# Reading the interface between a minibinder and an SRPBCC domain

The target is an SRPBCC domain-containing protein from Berkelbacteria bacterium, and the sequence may represent just one domain. Its binding site combines helical surfaces, neighboring loops and a strand residue.

Target sequence: MKTRTIDQTVVIPAKPQEVYDAWIDPEEHSAMTGGAAGGEAKVGGEFLAWDGYITGTYLELVPGKKIVCDWQTSEWPEGAEPSRLELTFTPKDDGTEIHLIHSNIPPHDADYETGWHQSYWEPMREYFSSR

The starting minibinder has 87 residues and meets this site through a loop and its fourth helix.

Starting sequence: MKEFEDTLYRLMRRMRFKDREYYEILYRAYEGVKKGDIDLLFEVLEKVPSFPELDKLPPDIREVFEVLRKIKRKLYREALEERRRRR

The two are predicted to dock like this:
């Protein structure tokens, strides 16, 4: 089966620990995106985002530095193998450089390349800029 | 919330004879914004499906989801700020 990988790098105007904490905290994740988030921020913990459209399991958590998780959507068949999401947070000037690697994406009709910018990076940038 | 009132009214009028489901969502959101009824707004917006690929929607439907998403973000941010003040 052919799979795809998305590789993006963006800058967010907040410190790495702040960006990391906002991602894993369901209340802050919801406030950043406008889609309800939930779950348990621990290795093996399950999470949801965007009102349950996105679900997954945390596989590695390094506070302020790295999040690795499984990632799938409600459009994928039950039991389909999830994709892999890796987020790395590093200092960049007065903000954070996020490096996203979203791999093992099965072929289907969603444009996650645009979706990451529209549904995450843009809202996140606005969220941290308005404080 | 008042900044959304004119946009909601315009979209509501546009949807009245195009799509009854969107019209009713927008009407209730408009009433919530107009009255400052935060509970109504949460109730209405809880039922709006997430659609992360907005660029694939027809322009007027995209505009509906854009305004509703902005309202949801504002509601969640205000709820978060209120919770933090109580701590």
């Amino acid at each position: 089966m052919k799979t795809r990988t998305i590789d993006q790098t963006v800058v967010i105007p907040a410190k790495p620990q702040e960006v990391y904490d906002a991602w894993i905290d369901p209340e802050e994740h919801s406030a950043m995106t406008g889609g309800a988030a939930g779950g348990e921020a621990k290795v093996g913990g399950e999470f949801l985002a965007w009102d349950g459209y996105i679900t997954g399991t945390y596989l590695e958590l390094v506070p302020g530095k790295k999040i690795v998780c499984d990632w799938q959507t409600s459009e994928w068949p039950e039991g389909a193998e999830p994709s892999r999401l890796e987020l790395t947070f590093t200092p960049k000037d007065d903000g954070t450089e996020i490096h996203l690697i979203h791999s093992n994406i099965p072929p289907h009709d969603a444009d996650y390349e645009t979706g990451w910018h529209q549904s995450y990076w843009e809202p996140m940038r606005e969220y941290f800029s308005s404080r | 919330m008042k900044e959304f009132e004119d946009t909601l009214y315009r979209l509501m009028r546009r949807m009245r004879f195009k799509d009854r489901e969107y019209y009713e969502i927008l009407y209730r959101a408009y009433e919530g914004v107009k009255k400052g009824d935060i509970d109504l707004l949460f109730e209405v917006l809880e039922k709006v499906p997430s659609f992360p690929e907005l660029d694939k929607l027809p322009p007027d439907i995209r505009e509906v989801f854009e305004v509703l998403r902005k309202i949801k973000r504002k509601l969640y941010r205000e709820a978060l700020e209120e919770r933090r003040r109580r701590r």

Every structure and binding effect described here is a computed prediction, not a measurement. Each mutant is compared with the parent, the best design so far. Replacements are always in the binder.

## Mutant 1

Q: Loop residue L54 grazes target Q118. On helix 4, R77 hydrogen-bonds to the target's A31 and M32 backbone and pairs with its E126, while L80 rests on target E28. What do L54→T, R77→V and L80→Y do?

A: They give a predicted loss, so the parent stays. Y80 adds packing and a hydrogen bond to target E28, but V77 keeps only nonpolar contacts. Losing arginine's polar links may outweigh the added packing.

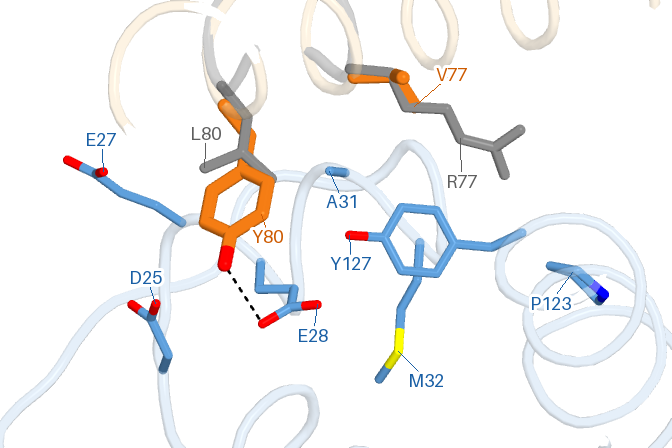
R77→V and L80→Y near target E28, A31 and Y127, with old side chains gray, new ones orange and target residues blue. Here and below, any dashes link polar atoms that lie close in one sampled model; the text follows the consensus of the predictions, so the two can differ.

## Mutant 2

Q: Loop residue E53 touches target A110 and D111, L54 skims target Q118, and helix residue K72 forms a salt bridge with target D51. How do E53→Q, L54→I and K72→E fare?

A: The calculation disfavors them. Q53 gains a hydrogen bond to target Y53, but E72 puts a negative charge beside target D51. Turning attraction into repulsion is a plausible cause.

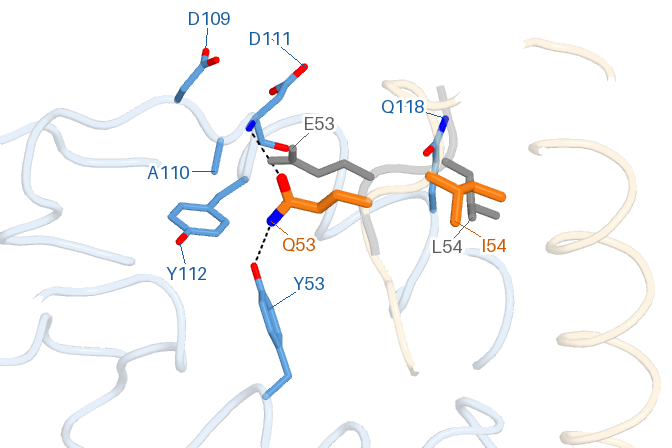
E53→Q and L54→I near target Y53, D111 and Y112.

## Mutant 3

Q: In the loop, L54 lies lightly against target Q118 and D55 hydrogen-bonds to it; R62, on helix 4, has no lasting target contact. What follows from L54→I, D55→A and R62→Y?

A: The set is predicted to be neutral and is not kept. A55 gives up the bond to target Q118 and Y62 makes one, so the changes may offset each other.

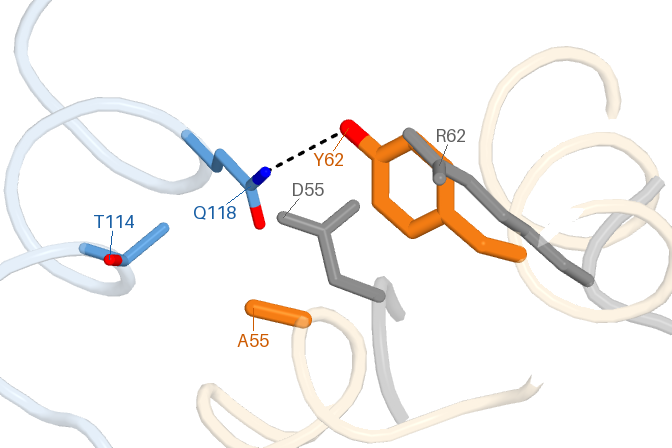
D55→A and R62→Y near target T114 and Q118.

## Mutant 4

Q: D55 bonds to target Q118, while on helix 4 R69 leans on target W50 and R84 pairs with target E28. What happens with D55→N, R69→K and R84→H?

A: The result is computed to be unfavorable. K69 still packs on target W50, but N55 and H84 lose their predecessors' polar links. Those go unreplaced, which could account for the decline.

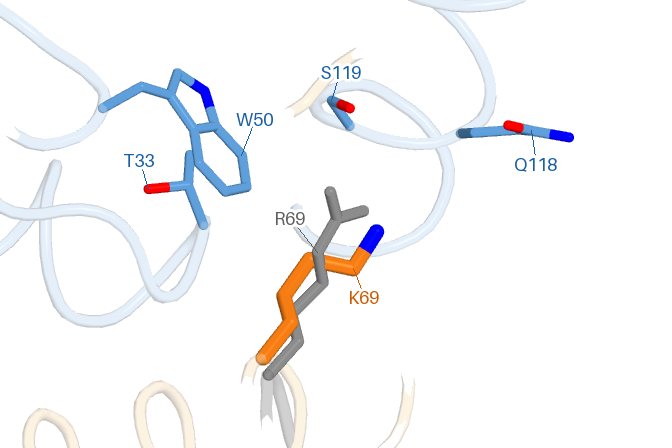
R69→K near target W50 and S119.

## Mutant 5

Q: Loop residue S50 hydrogen-bonds to target D51 and the backbone of target W50. R69 packs on that tryptophan, and K72 pairs with that aspartate. How are S50→D, R69→Y and K72→N judged?

A: They bring a large predicted loss, with no reliable bound structure. Adding an acid and removing a base near target D51 may be responsible, though new contacts cannot be assessed.

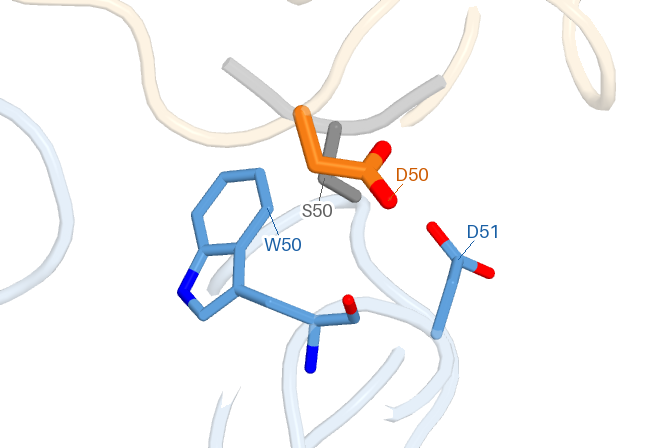
S50→D beside target W50 and D51.

## Mutant 6

Q: S50 bonds to target W50 and D51; on helix 4, R73 lies against target T33 and G34, and R84 pairs with target E28. What comes of S50→L, R73→P and R84→Y?

A: They are predicted to be strongly deleterious, and the binder's placement is uncertain. Leucine lacks serine's hydroxyl and proline tends to break helices; either could contribute.

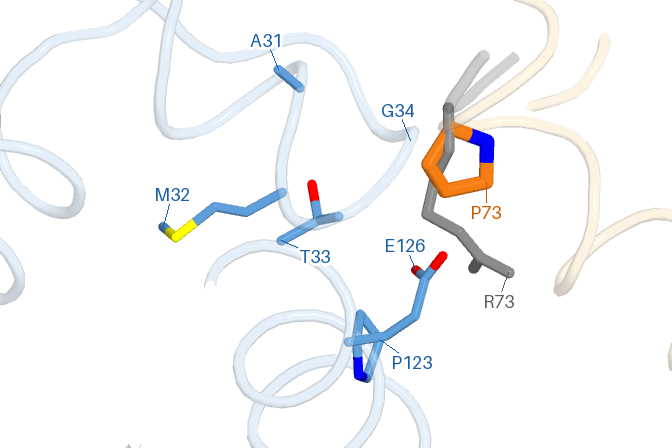
R73→P near target T33 and G34, with the mutant laid onto the earlier design's pose.

## Mutant 7

Q: E53 touches target A110 and D111, whereas P49 in the loop and V67 on helix 4 have no regular target partner. What is the effect of P49→R, E53→Q and V67→L?

A: A predicted gain makes this the new parent. Q53 hydrogen-bonds to target E75, R73 pairs with target E126, and R77 shifts to target S130. R49 and L67 make no stable contact. Removing negative charge near an acidic surface may help, although E53→Q also appears in the disfavored mutant 2 and cannot be credited alone.

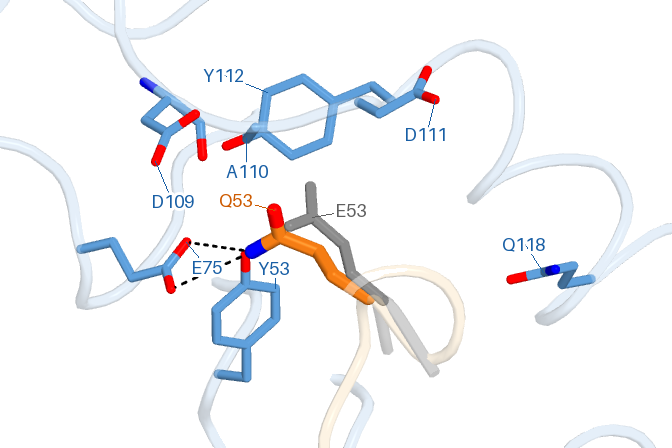
E53→Q near target E75, A110 and D111.

## Mutant 8

Q: In the loop, P52 packs on target Y53 and K56 pairs with target D109. Helix residue Y76 covers target S30, A31 and G34. How do P52→A, K56→P and Y76→I compare?

A: They are strongly disfavored by the calculation. I76 keeps the same partners, but A52 only brushes target Y53 and P56 loses contact. Moving a proline within the loop may distort its shape.

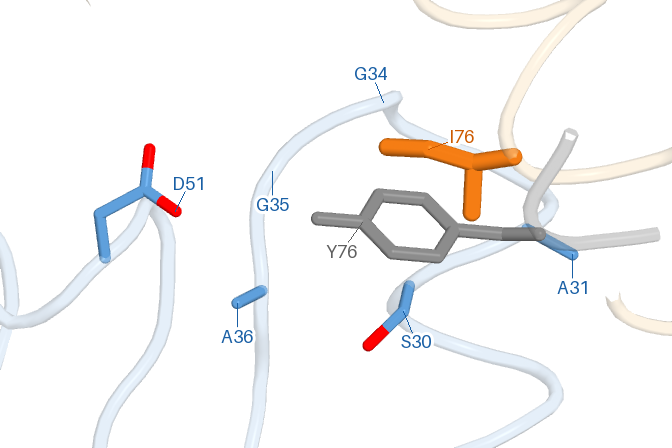
Y76→I against target S30, A31 and G34.

## Mutant 9

Q: L54 grazes target Q118, K56 pairs with target D109, and R73 packs on target M32–G34 and P123 while pairing with target E126. What do L54→V, K56→T and R73→D produce?

A: A large predicted loss, without a dependable pose. Both salt bridges lose their positive partner, and aspartate at binder position 73 could repel target E126.

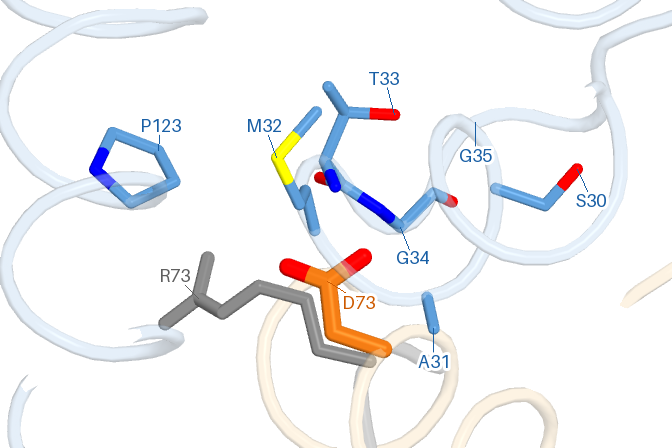
R73→D near target M32, T33 and P123, with the mutant laid onto the earlier design's pose.

## Mutant 10

Q: I25 and G32 on the binder's second helix, and F51 in its loop, make no consistent target contact. What results from I25→V, G32→A and F51→R?

A: They are computed to be favorable and are carried forward. None touches the target steadily, yet S50 adds a backbone hydrogen bond to target D51 and Q53 settles on target Y53 and Y112. The effect may be indirect, perhaps through alanine stabilizing the helix or a change in loop shape.

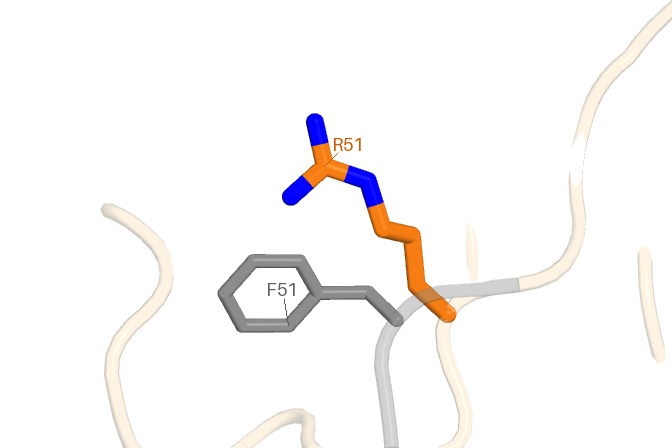
F51→R, with no target residue close enough to draw.

## Mutant 11

Q: V44, on helix 3, does not engage the target. On helix 4, L80 packs on target E27 and E28, and R83 pairs with target E27. How do V44→A, L80→I and R83→K fare?

A: The combination is predicted to be beneficial and becomes the parent. I80 and K83 preserve that packing and salt bridge, and S50 gains a hydrogen bond to the target's G34 backbone. Such similar contacts do little to explain the gain.

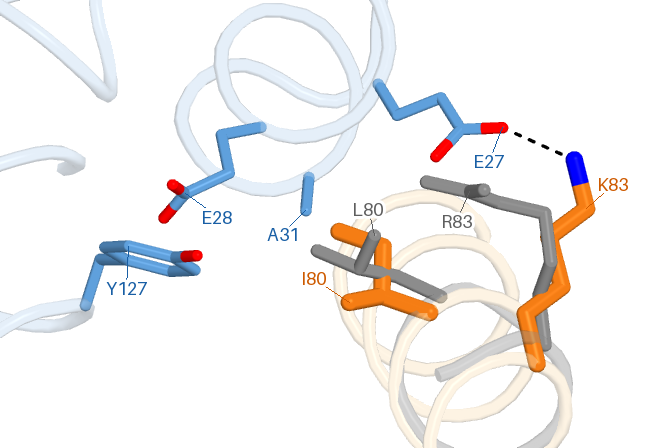
L80→I and R83→K near target E27 and E28.

## Mutant 12

Q: In this parent, R49 bonds to the backbone of target D51, Q53 packs on target Y53 and Y112, and R77 bonds to target S130. What about R49→Y, Q53→E and R77→Y?

A: The calculation strongly disfavors them. Y77 packs on target Y127, but Y49 loses contact, E53 only skims its neighbors, and S50 sheds several interactions. A more negative loop may sit poorly on this acidic surface.

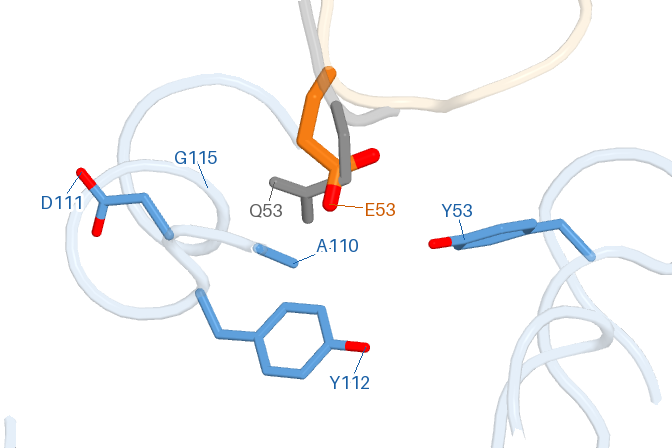
Q53→E near target Y53, D111 and Y112.

## Mutant 13

Q: P52 packs on target W50 and Y53, D55 bonds to target Q118, and K56 just reaches target D109. What do the loop replacements P52→T, D55→T and K56→H bring?

A: A large predicted loss. T52 merely grazes target Y53, while T55 and H56 have no lasting partner. As in mutant 8, losing proline's rigid ring against the aromatic residues is a likely contributor.

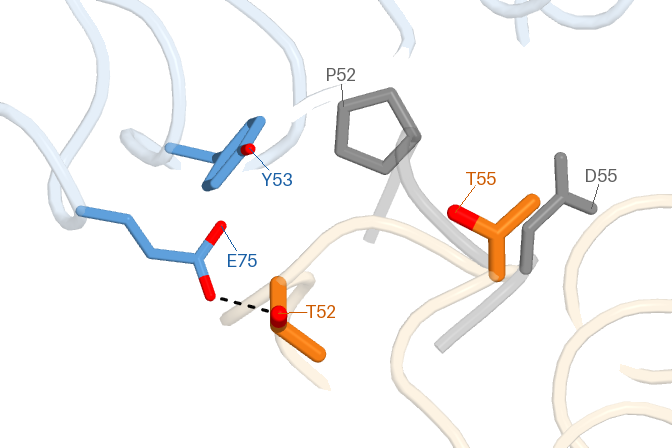
P52→T and D55→T with target Y53 and E75, the old binder laid onto the new pose.

## Mutant 14

Q: Loop residue V48 brushes target D51, S50 bonds to target G34 and D51, and R73 pairs with target E126. How are V48→Y, S50→V and R73→Q rated?

A: They are predicted to be deleterious. Y48 remains peripheral. V50 keeps its packing on target W50 and a backbone bond but loses two hydrogen bonds; Q73 bonds to the target's M32 backbone but forms no salt bridge. The missing hydroxyl and charge probably both matter.

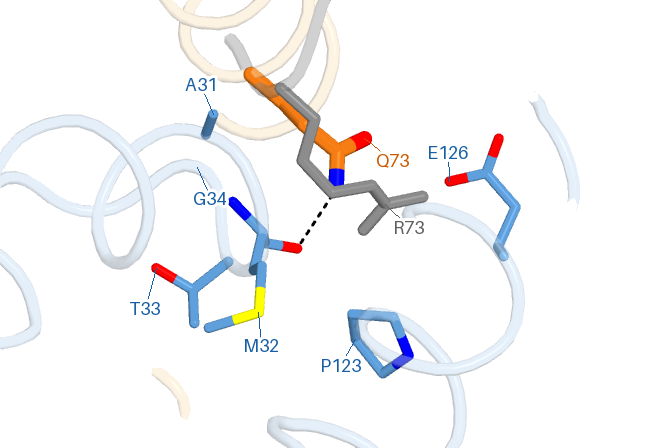
R73→Q near target M32, G34 and E126.

## Mutant 15

Q: R49 contacts target D51, Q53 rests on target Y53 and Y112, and R69 packs on target W50 while bonding to target S119. What follows from R49→Q, Q53→N and R69→K?

A: The outcome is computed to be very unfavorable. Q49 detaches, N53 barely reaches target D111, and K69 keeps its packing without the hydrogen bond. S50 also loses contacts. These shorter side chains may not span the gaps.

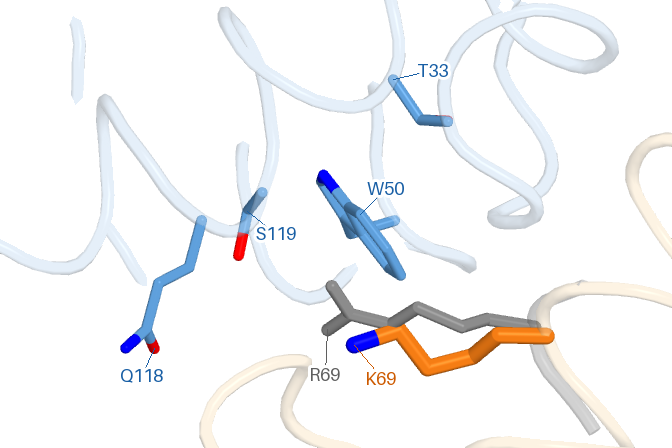
R69→K near target W50 and S119.

## Mutant 16

Q: R49 bonds to the target's D51 backbone, R51 grazes target W50, and K72 packs on target G34. What happens with R49→K, R51→K and K72→Y?

A: They are predicted to be strongly deleterious, and no trustworthy pose emerges. Lysine keeps arginine's charge but not its hydrogen-bonding geometry, and tyrosine may crowd target G34. Both explanations are tentative.

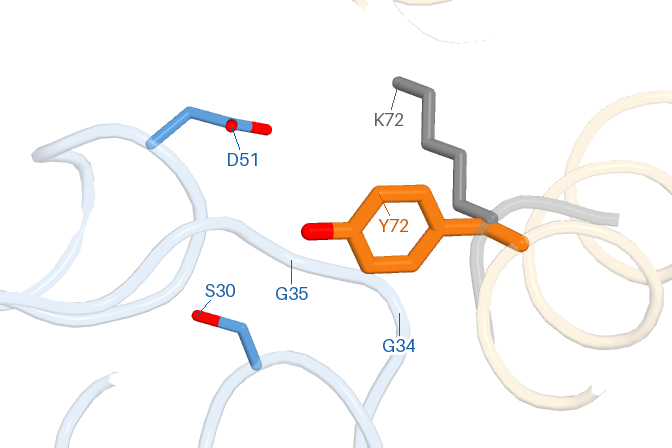
K72→Y near target G34 and D51.

## Mutant 17

Q: On helix 4, R73 pairs with target E126, I80 packs on target E27 and E28, and K83 pairs with target E27. What do R73→H, I80→V and K83→A do?

A: They cause a large predicted loss. H73 bonds to the target's A31 and M32 backbone and V80 keeps its packing, but both salt bridges vanish, which is the likeliest explanation.

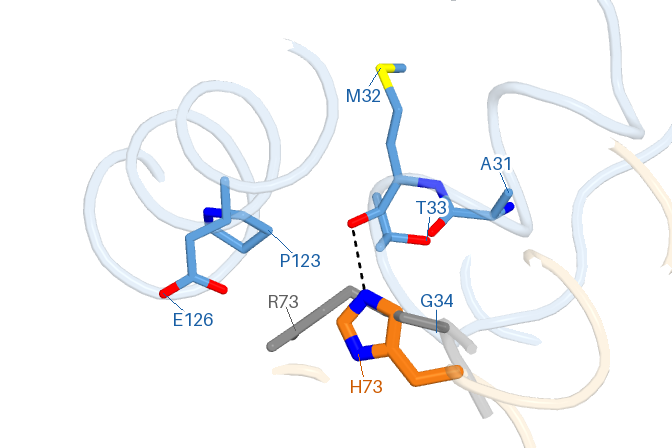
R73→H near target A31, M32 and E126.

## Mutant 18

Q: M12 on helix 1 and E78 on helix 4 lack stable target contacts, and K56 lightly touches target D109. How do M12→S, K56→G and E78→K fare?

A: The computed effect is neutral, and the parent is retained. None of the new residues engages the target steadily. Binder K56 thus seems dispensable here, hinting that its loss alone may not explain mutants 8, 9 and 13.

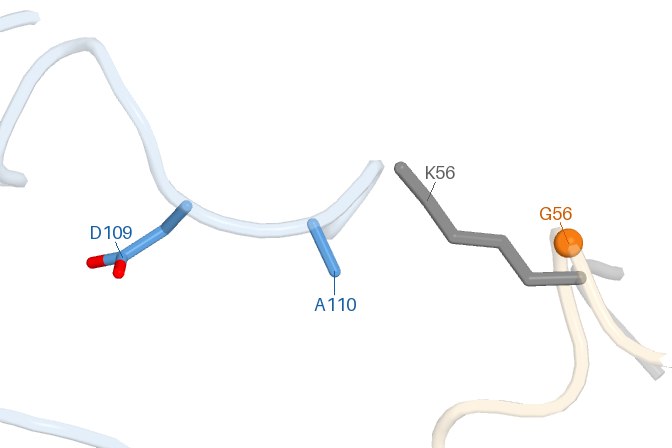
K56→G near target D109 and A110.

## What the predictions favor

The best design is mutant 11, carrying I25→V, G32→A, V44→A, P49→R, F51→R, E53→Q, V67→L, L80→I and R83→K. It shows a large predicted gain over the start and a confidently modelled interface.

Final sequence: MKEFEDTLYRLMRRMRFKDREYYEVLYRAYEAVKKGDIDLLFEALEKVRSRPQLDKLPPDIREVFELLRKIKRKLYREAIEEKRRRR

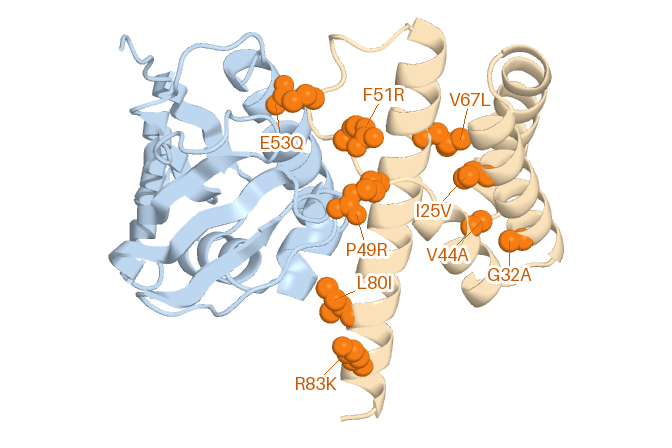
The final complex, with the target pale blue, the binder pale orange and side chains that differ from the start as orange spheres.

Because replacements come in threes, each positional preference is an inference. In the binder's loop, the predictions favor R49 and a small hydroxyl at position 50 beside target D51, rigid P52 against target W50 and Y53, and uncharged Q53 reaching target Y53 and Y112. Binder positions 54 to 56 appear more tolerant.

Along helix 4, they favor long, basic side chains: R69 at target W50 and S119, K72 near target G34 and D51, R73 at target E126, R77 at target S130, and K83 and R84 at target E27 and E28. Binder Y76 and I80 supply packing between them.

The calculations argue against acids facing the target's acidic patches, proline within helix 4, removing P52, and trading away salt bridges. Even lysine may not stand in for arginine at binder positions 49 and 69.